User: The target is a DUF2384 domain-containing protein from Gammaproteobacteria, and the sequence may be one domain of it. Everything here is computed rather than measured: a structure prediction model supplies the structures, and each effect comes from comparing its interface scores.
Target sequence: MNYAHTVAKPDPADVLGKSTLNAGRHLGLSAEQVGEIIGRGRTSITRNGIDPTSKAGDLAMLLVRLYRSVHTLMGGDDANIRHFMTTNNRGTQGRPIDQIFRVDGLVRVVSYLDAMRGRA
Starting binder, a nanobody, numbered sequentially along the chain: QVQLVESGGGPVEAGGSLRLSCAASGRTDSILAMAWFRQAPGKEREFLSVLFFVVDVTSIADSVKGRFTMSRDPAKITVYLQMNGLKPEDTAVYYCAAKSYLSLGDSTLPEAYDDWGQGTQVTVSS

Computed backbone of the complex, before any changes:
């Protein structure tokens, strides 16, 4: 009885893979661009997910955190989110959409958003 | 800096259960993941489990899968390790660890973690 009531937890790699592709879509990224950012092929993400403990997993989590931070700050409006991504930002010293393709740029954008969320 | 405090260790009979807790304080908004490791006398620290806060997923070492479960408090930065079916070979100091963005890399390795708790002793008698 009790074990029949428990739904098995989804595979962590599948959860992260889906969350990462969803975040990318809302940020205005293609699946191929998401793959480039995290160092994985689009098809590999879809078939195998993303191992949360890997380097690609860490990058994927930064991308998801980026999306959630900007979603919170922009009221969940995809148009405002994509505007943020494509507009030169003095705080990040560039356009976030360009910066996130390098690890240092991705970290810079996430750090900027974390600081903005801490203010209010 | 993040401060980590483990609790819940102690003596337990073989076959018994314990629940370890680790509370994080300080700059907790930068935490990407929290993990449990253990170190038996004369051995290297062994990865047990990690919980990633961004997507609320866990990864658990094969050696303890089915017996150990990691979870979190939804309201605060606290993680738990539920340990069932304890065996004498589970005797070790159990450590909580946290990682931030600055520690990108393989999360099953101790080197991925920036902050460590003091450890809590678990002793399983036969």
């Amino acid at each position: 009885m009790n074990y029949a009531h428990t739904v098995a937890k989804p595979d962590p790699a599948d959860v992260l893979g889906k969350s990462t592709l969803n975040a990318g879509r809302h940020l205005g990224l293609s699946a191929e661009q998401v793959g480039e950012i995290i160092g994985r092929g689009r098809t590999s993400i879809t078939r195998n997910g993303i191992d949360p403990t890997s380097k690609a997993g860490d990058l994927a989590m930064l991308l998801v955190r980026l999306y959630r931070s900007v979603h919170t700050l922009m009221g969940g409006d995809d148009a405002n989110i994509r505007h943020f991504m494509t507009t030169n930002n003095r705080g990040t010293q560039g356009r976030p959409i360009d910066q996130i393709f390098r690890v240092d740029g991705l970290v810079r954008v996430v750090s900027y958003l974390d600081a903005m969320r801490g203010r209010a | 800096q993040v401060q980590l405090v483990e609790s819940g260790g102690g003596p337990v009979e073989a076959g018994g259960s314990l629940r370890l807790s680790c509370a994080a304080s300080g700059r907790t908004d930068s935490i990407l993941a929290m993990a449990w490791f253990r170190q038996a006398p004369g051995k290297e620290r062994e990865f047990l489990s990690v919980l990633f806060f961004v997507v609320d997923v866990t990864s658990i070492a094969d050696s303890v899968k089915g017996r150990f479960t990691m979870s979190r408090d939804p309201a605060k930065i606290t993680v738990y390790l539920q340990m069932n079916g304890l065996k004498p070979e589970d005797t070790a100091v159990y450590y909580c660890a946290a990682k931030s963005y600055l520690s990108l890399g393989d999360s099953t390795l101790p080197e991925a973690y920036d902050d460590w708790g003091q450890g809590t002793q678990v002793t399983v008698s036969s």
Trial 1 puts methionine in place of Tyr101, in CDR3. That tyrosine lies against the target's Leu62, Arg65 and Val110, and hydrogen-bonds to the target's Arg65 and Asp114. Categorise the substitution: affinity-enhancing, affinity-reducing, or affinity-neutral.

Expert: Affinity-enhancing, by prediction, so Met101 joins the template. The modelled methionine gives up both hydrogen bonds and the contact with Arg65, but rests against the target's Leu62, Val107 and Val110. A likely reason is that this patch is mostly greasy, and a flexible nonpolar side chain suits it better than a ring with a hydroxyl.

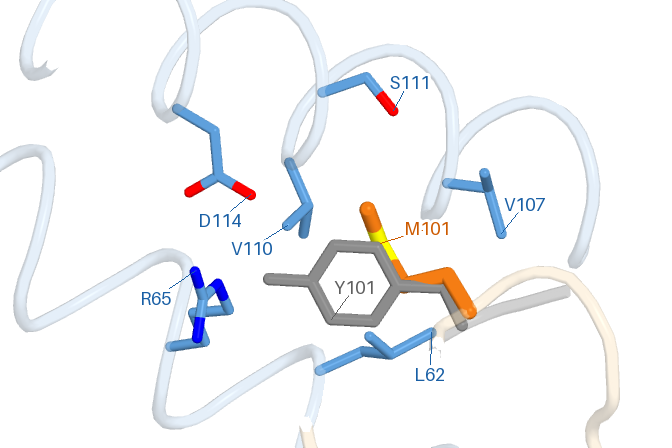
Methionine in place of Tyr101, with the old side chain in gray, the new one in orange and target residues including Leu62, Arg65, Val107 and Val110 in blue. Dashes in these pictures mark polar contacts in a single prediction; the text counts only contacts that most of the models share.

User: Trial 2 makes two substitutions together: methionine in place of Val57, in CDR2, and serine in place of Asp106, in CDR3. Val57 nestles against the target's Pro12, Val15 and Pro52, while Asp106 only grazes the target's Thr53. Is the pair a neutral change as far as binding goes?

Expert: No, it's predicted to be strongly detrimental, and the template stays as it was. Met57 reaches the target's Pro10, Pro12 and Val15 but loses Pro52. Ser106 gains a hydrogen bond to the backbone of the target's Thr53, which evidently doesn't rescue the design. Perhaps the longer methionine fits this spot less well than compact valine, but the trial can't say which substitution does the damage.

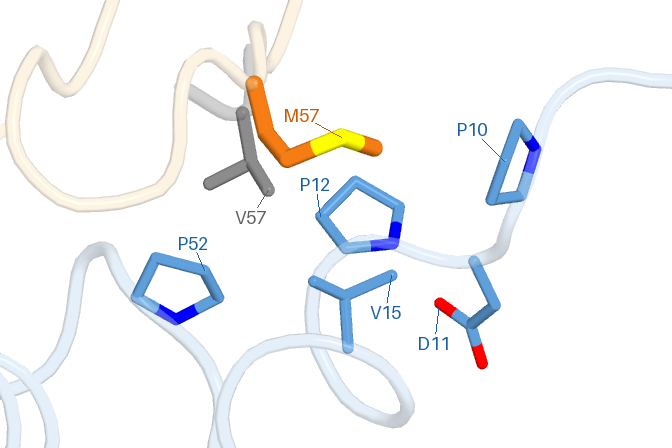
Methionine in place of Val57, near the target's Pro10, Pro12, Val15 and Pro52.

User: Trial 3 also pairs two: isoleucine in place of Val54, in CDR2, and arginine in place of Ser103, in CDR3. Val54 touches the target's Val64 and Arg65, and its backbone hydrogen-bonds to the target's Arg68. Ser103 sits loosely near the target's Asp58. Would this pair hurt how the binder sticks to the target?

Expert: No, it should help, according to the model, and both substitutions enter the template. Ile54 keeps all of valine's contacts and adds the target's Met61. Arg103 still makes only slight contact with Asp58. Extra nonpolar surface at 54 is one plausible source of the gain, and a positive charge near an acidic residue is another. The two aren't separated here.

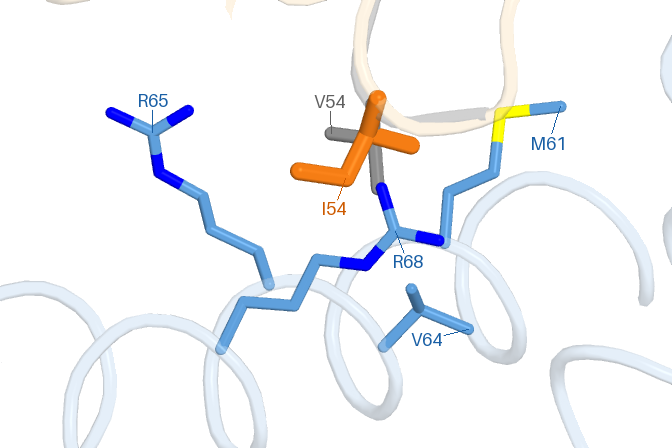
Isoleucine in place of Val54, beside the target's Met61, Val64, Arg65 and Arg68.

User: Trial 4 is a single substitution, asparagine in place of Leu32, in CDR1. In the current template Leu32 only brushes the target's Leu62 and Arg65. Is the Asn32 variant predicted to strengthen or weaken binding to the target?

Expert: Neither; predicted binding stays about the same, and the template keeps Leu32. Asn32 lightly meets the target's Asp58 and Met61 instead. Nearby, the binder's Met101 shifts from the target's Val107 and Val110 toward Arg65, Leu102 picks up Val107, and Leu104 loses Leu62. Since leucine had little contact to lose, it makes sense that a polar replacement costs little.

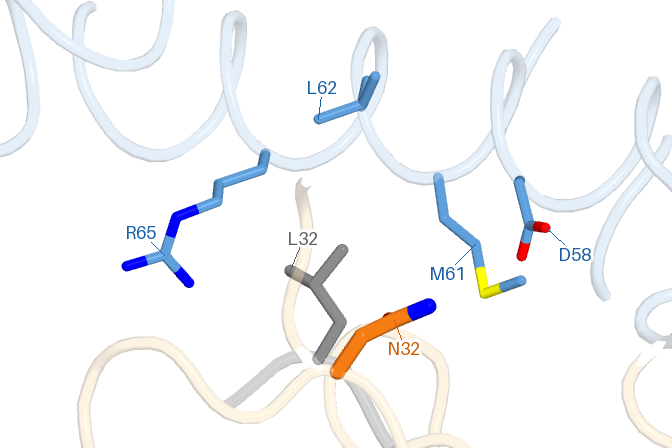
Asparagine in place of Leu32, near the target's Asp58, Met61, Leu62 and Arg65.

User: Trial 5 places leucine in place of Val50, in CDR2. Val50 has just a faint contact with the target's Thr53. If we make that substitution, do we lose affinity?

Expert: Yes, affinity is predicted to fall, so Val50 stays. Leu50 itself gains contact, lying against the target's Pro52 and Thr53. Its neighbours pay, though: the binder's Phe52 loses Thr53, Ile54 loses Val64, and Val55 loses Leu16. The bulkier side chain probably disturbs residues that were already well placed.

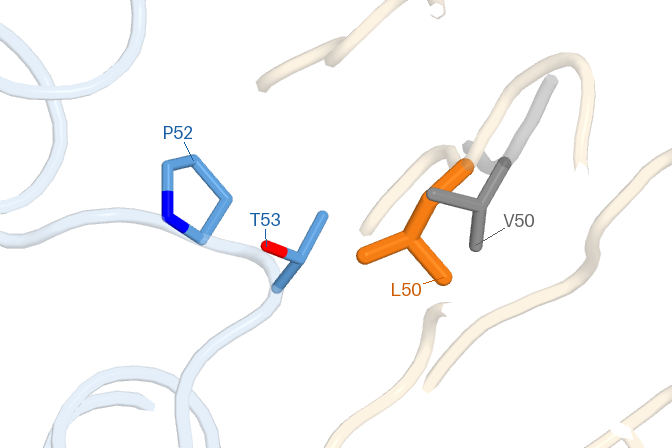
Leucine in place of Val50, near the target's Pro52 and Thr53.

User: Trial 6 combines leucine in place of Ile54, in CDR2, with valine in place of Leu104, in CDR3. Ile54 covers the target's Met61, Val64 and Arg65, with its backbone hydrogen-bonded to Arg68. Leu104 touches the target's Asp58 and Leu62. Categorise the pair: affinity-enhancing, affinity-reducing, or affinity-neutral.

Expert: Affinity-reducing, and by a wide margin in the predictions; the template is unchanged. Leu54 keeps every contact that isoleucine had. Val104 trades the target's Leu62 for Leu59, and the binder's Met101 loses Val107. Those shifts look too small to explain so large a drop, and the pair leaves open which substitution matters more.

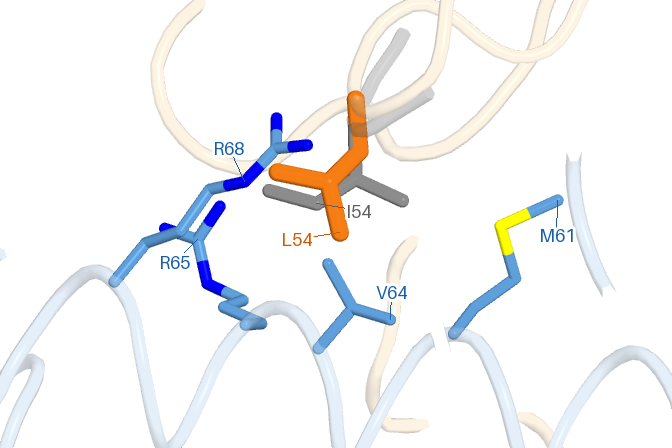
Leucine in place of Ile54, beside the target's Met61, Val64, Arg65 and Arg68.

User: Trial 7 places arginine in place of Ile54 and returns tyrosine in place of Met101. Ile54 has the contacts just described, and Met101 lies against the target's Leu62, Val107 and Val110. Is this a neutral change as far as binding goes?

Expert: No, it's predicted to be severely detrimental, and the template stands. The model can't settle on how the two chains would fit together, so there are no new contacts to read. Tyrosine at 101 was already the weaker choice in trial 1. Arg54 would also bring a positive charge toward the target's Arg65 and Arg68, where repulsion is likely, though its share of the loss isn't isolated.

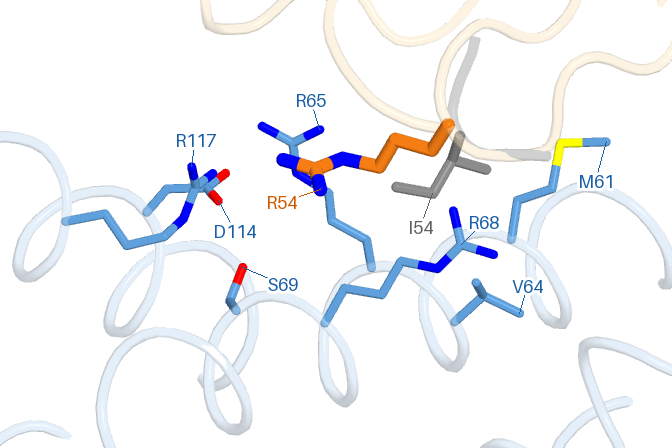
Arginine in place of Ile54, laid onto the template's pose near target residues including Met61, Val64, Arg65 and Arg68.

User: Trial 8 pairs glutamine in place of Leu32, in CDR1, with phenylalanine in place of Leu104, in CDR3. Leu32 makes only slight contact with the target's Leu62 and Arg65, while Leu104 rests on Asp58 and Leu62. Would the pair hurt how this binder sticks to the target?

Expert: No, there's likely no real effect, so neither is carried forward. Gln32 now lies against the target's Met61, and Phe104 spreads over Asp58, Leu59, Leu62 and Val103. Against that, the backbone of the binder's Asp29 loses its hydrogen bond to the target's Arg65. Gains and losses may simply offset each other.

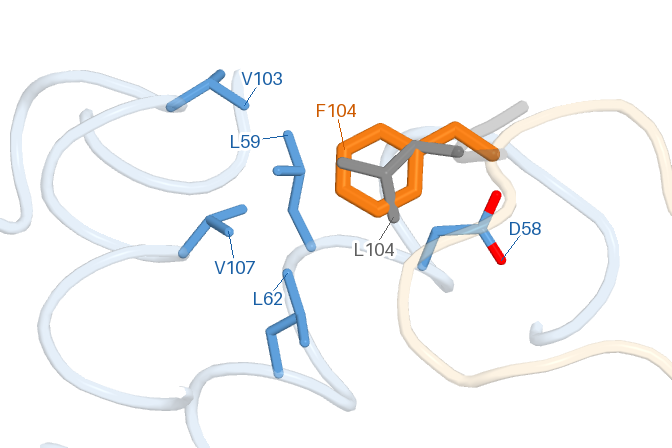
Phenylalanine in place of Leu104, near the target's Asp58, Leu59, Leu62 and Val103.

User: Trial 9 is lysine in place of Ser59, in CDR2. The serine scarcely meets the target's Thr53. Is the Lys59 variant predicted to strengthen or weaken binding to the target?

Expert: Predicted to weaken it, so Ser59 remains. That is surprising on contacts alone: Lys59 forms a salt bridge with the target's Asp51, and both hydrogen-bonds to and rests against Thr53. The only listed loss is the binder's Leu104 coming away from the target's Leu62. The contacts don't account for the result, which is a reminder that a new salt bridge doesn't guarantee a better design.

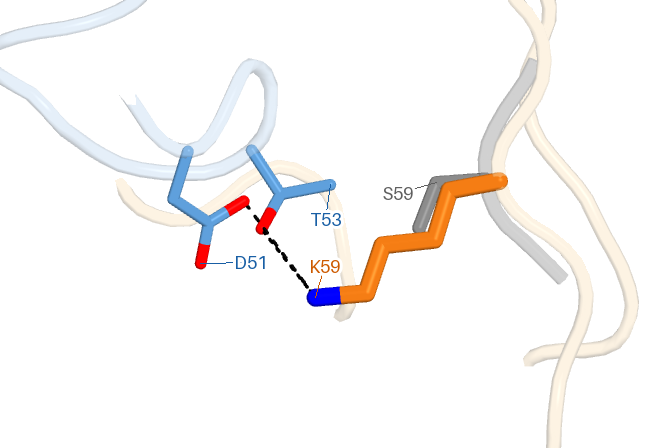
Lysine in place of Ser59, near the target's Asp51 and Thr53.

User: Trial 10 brings back asparagine in place of Leu32 and adds glycine in place of Leu102, in CDR3. Leu32 has its usual faint contact with the target's Leu62 and Arg65, and Leu102 has no steady contact with the target. If we make both substitutions, do we lose affinity?

Expert: No, we gain it, in the model's estimate, and both enter the template. Asn32 now rests against the target's Met61, and Gly102 comes lightly near Leu62. The binder's Met101 again moves from the target's Val107 and Val110 to Arg65. Because asparagine alone made little difference in trial 4, glycine probably matters here, perhaps by removing an exposed greasy side chain with nothing steady to hold. Glycine alone is untested.

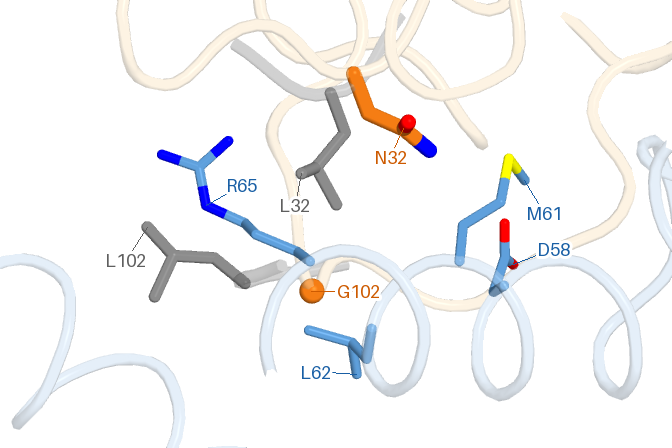
Asparagine in place of Leu32 and glycine in place of Leu102, near the target's Asp58, Met61, Leu62 and Arg65.

User: Trial 11 puts glutamate in place of Lys99 and histidine in place of Gly105, both in CDR3. Lys99 forms a salt bridge with the target's Asp58, and the backbone of Gly105 hydrogen-bonds to that same aspartate. Categorise the pair: affinity-enhancing, affinity-reducing, or affinity-neutral.

Expert: Affinity-reducing, with a large predicted loss, so the template holds. No dependable arrangement of the two chains emerges from the model. Glutamate would set a negative charge against the target's negative Asp58, turning attraction into repulsion, which is a likely cause. This trial alone can't clear His105, however.

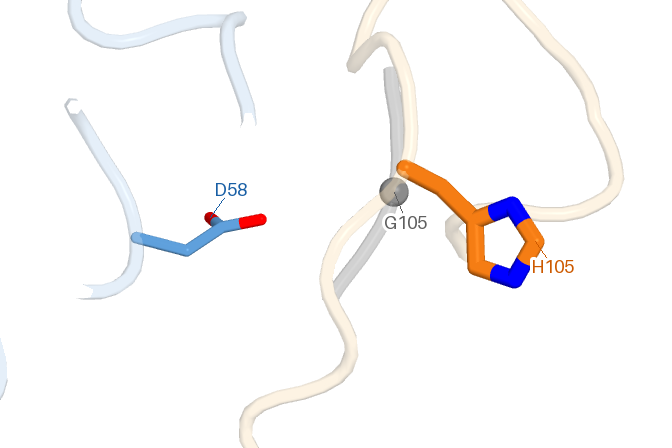
Histidine in place of Gly105, laid onto the template's pose near the target's Asp58.

User: Trial 12 combines glutamate in place of Phe52, in CDR2, with asparagine in place of Ser107, in CDR3. Phe52 covers the target's Pro52, Thr53 and Met61. Ser107 touches the target's Thr53 and shares a backbone-to-backbone hydrogen bond with it. Is the pair a neutral change as far as binding goes?

Expert: No, it's heavily detrimental in the predictions, and the template is kept. Again the model finds no placement it trusts. Replacing a large aromatic side chain with a charged one would sacrifice nonpolar contact with Pro52 and Met61, which probably contributes. How much Asn107 adds to the loss is unknown.

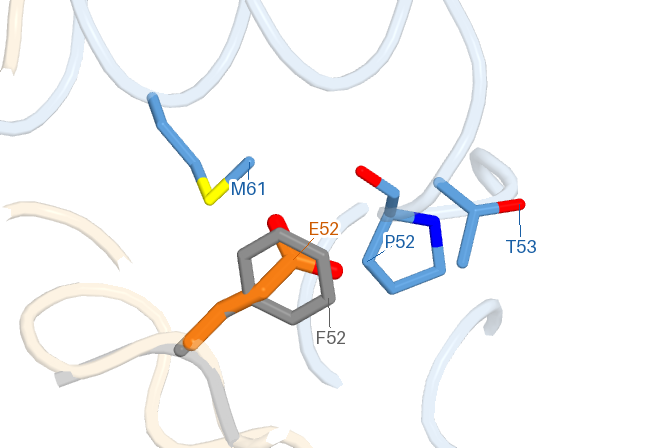
Glutamate in place of Phe52, laid onto the template's pose near the target's Pro52, Thr53 and Met61.

User: Trial 13 returns to Lys99 alone, with tyrosine in its place. The lysine's contact is the salt bridge with the target's Asp58. Would tyrosine in place of Lys99 hurt how this binder sticks to the target?

Expert: Yes, it's predicted to hurt, so Lys99 stays. Tyr99 still hydrogen-bonds to the target's Asp58 and lies against it, but the salt bridge is gone, and the binder's Ser107 loses its side-chain contact with Thr53. The likely lesson is that Asp58 is better met by a positive charge than by a neutral hydroxyl.

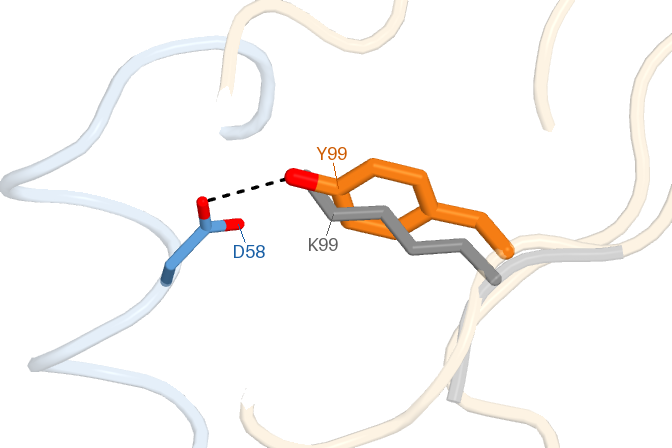
Tyrosine in place of Lys99, near the target's Asp58.

User: Trial 14 is serine in place of Thr58, in CDR2. The threonine has a marginal contact with the target's Pro12. Is the Ser58 variant predicted to strengthen or weaken binding to the target?

Expert: Neither; predicted binding stays about the same, and the template keeps Thr58. Serine has the same marginal contact with Pro12. The two side chains are similar, both small with a hydroxyl, and this one sits at the fringe of the interface, so little changes.

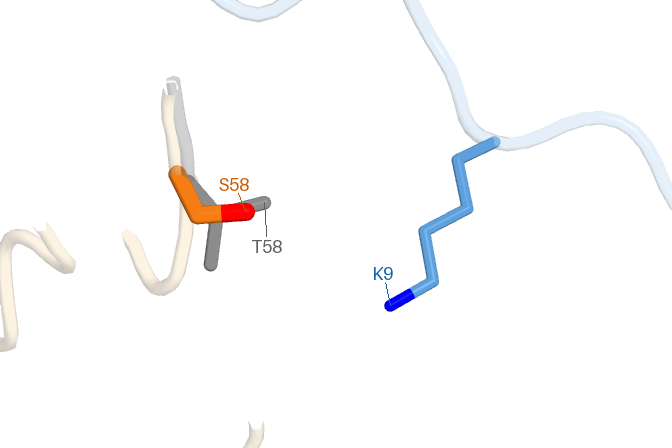
Serine in place of Thr58, with the target's Lys9 drawn.

User: Trial 15 restores valine in place of Ile54, on its own. In the current template Ile54 touches the target's Met61, Val64, Arg65 and Arg68, and its backbone hydrogen-bonds to Arg68. If we make that substitution, do we lose affinity?

Expert: No, affinity is kept, as far as the model can tell, and Ile54 stays in the template. Val54 holds on to the target's Met61 and Val64 and to the backbone hydrogen bond, but drops the side-chain contacts with Arg65 and Arg68. The binder's Leu104 gains Lys55. Both side chains are nonpolar and branched, which may be what counts. It also hints that Arg103 contributed to the gain in trial 3, though the template has changed since.

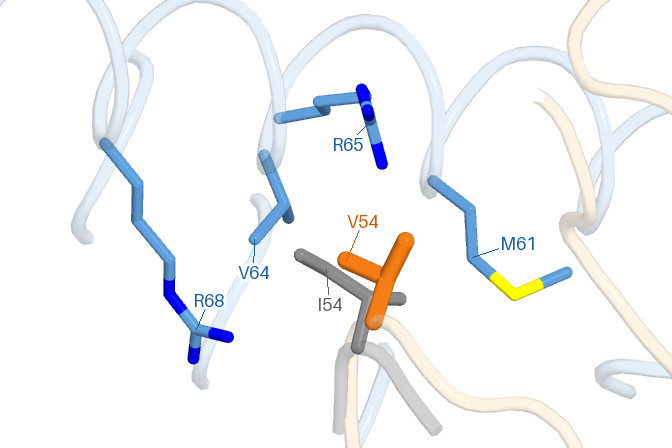
Valine in place of Ile54, beside the target's Met61, Val64, Arg65 and Arg68.

User: Trial 16 pairs isoleucine in place of Val50, in CDR2, with tyrosine in place of Arg103, in CDR3. Val50 is only lightly in contact with the target's Thr53, and Arg103 with Asp58. Categorise the pair: affinity-enhancing, affinity-reducing, or affinity-neutral.

Expert: Affinity-reducing, by prediction, so both original residues remain. Ile50 and Tyr103 keep the same light contacts as before, so the contacts don't explain the loss. Losing a positive charge near the target's Asp58 may matter, but the two substitutions can't be told apart.

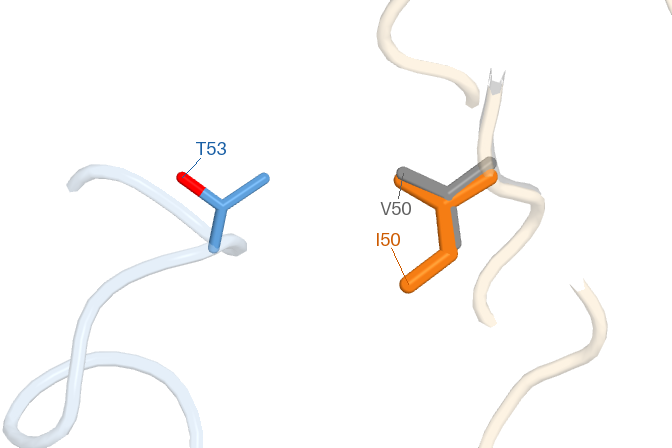
Isoleucine in place of Val50, near the target's Thr53.

User: Trial 17 puts arginine in place of Asn32, in CDR1, and asparagine in place of Val55, in CDR2. Asn32 rests against the target's Met61, and Val55 against Leu16. Is the pair a neutral change as far as binding goes?

Expert: No, it's predicted to be very detrimental, and the template is unchanged. The model offers no pose worth reading. Asn55 would set a polar side chain against the greasy Leu16, a plausible cost, while Arg32 would add charge and bulk near Met61. The trial doesn't divide the blame.

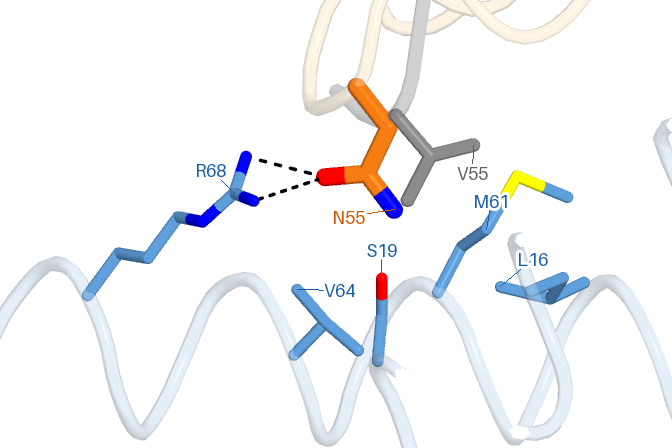
Asparagine in place of Val55, near target residues including Leu16, Met61, Val64 and Arg68.

User: Trial 18 tests histidine in place of Gly105 by itself. That glycine's backbone hydrogen-bonds to the target's Asp58. Would the substitution hurt how this binder sticks to the target?

Expert: No, likely no real effect, and the template keeps Gly105. The backbone hydrogen bond to Asp58 survives with histidine, which fits a position that works through its backbone rather than its side chain. It also points to Glu99 as the main culprit in trial 11.

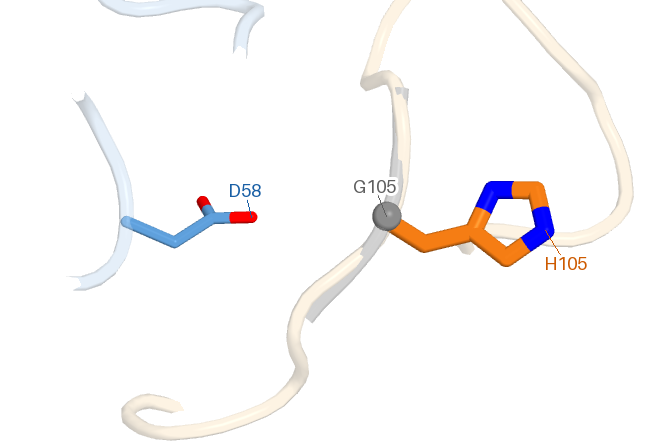
Histidine in place of Gly105, near the target's Asp58.

User: Which design comes out best overall?

Expert: The template set in trial 10, predicted to be far better than the start. It carries Asn32, Ile54, Met101, Gly102 and Arg103.
Best design: QVQLVESGGGPVEAGGSLRLSCAASGRTDSINAMAWFRQAPGKEREFLSVLFFIVDVTSIADSVKGRFTMSRDPAKITVYLQMNGLKPEDTAVYYCAAKSMGRLGDSTLPEAYDDWGQGTQVTVSS

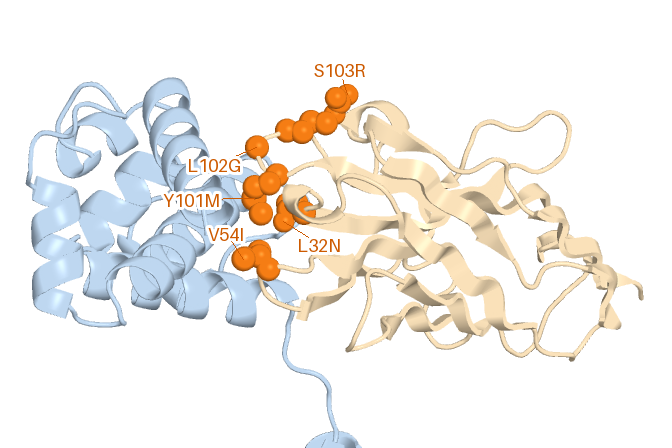
The whole modelled complex, with the target in pale blue, the binder in pale orange and the side chains that differ from the start as orange spheres.

User: So what does this target want from a binder?

Expert: The predictions favor a nonpolar CDR2 face. Phe52, Ile54, Val55 and Val57 cover a surface that includes the target's Pro12, Val15, Leu16, Pro52, Met61 and Val64. At 54, valine and isoleucine serve about equally. Charged or polar residues at 52, 54 and 55 appeared only in pairs that failed badly, so they are best avoided, though none was tested alone.

In CDR3, position 99 wants a positive charge for the target's Asp58: tyrosine is predicted to be worse, and glutamate probably much worse. Position 101 favors methionine over tyrosine against Leu62 and its neighbours. Ser107 and Thr108 meet Thr53, and Gly105 contributes through its backbone, so histidine is tolerated there. Arg103 and Gly102 arrived in winning pairs, so their separate worth is likely but unproven.

Position 32 is forgiving of leucine or asparagine, and position 58 of threonine or serine. Avoid leucine at 50 and lysine at 59: both add contacts of their own, yet both are predicted to weaken binding. Here, keeping the whole interface well fitted counts for more than adding one contact.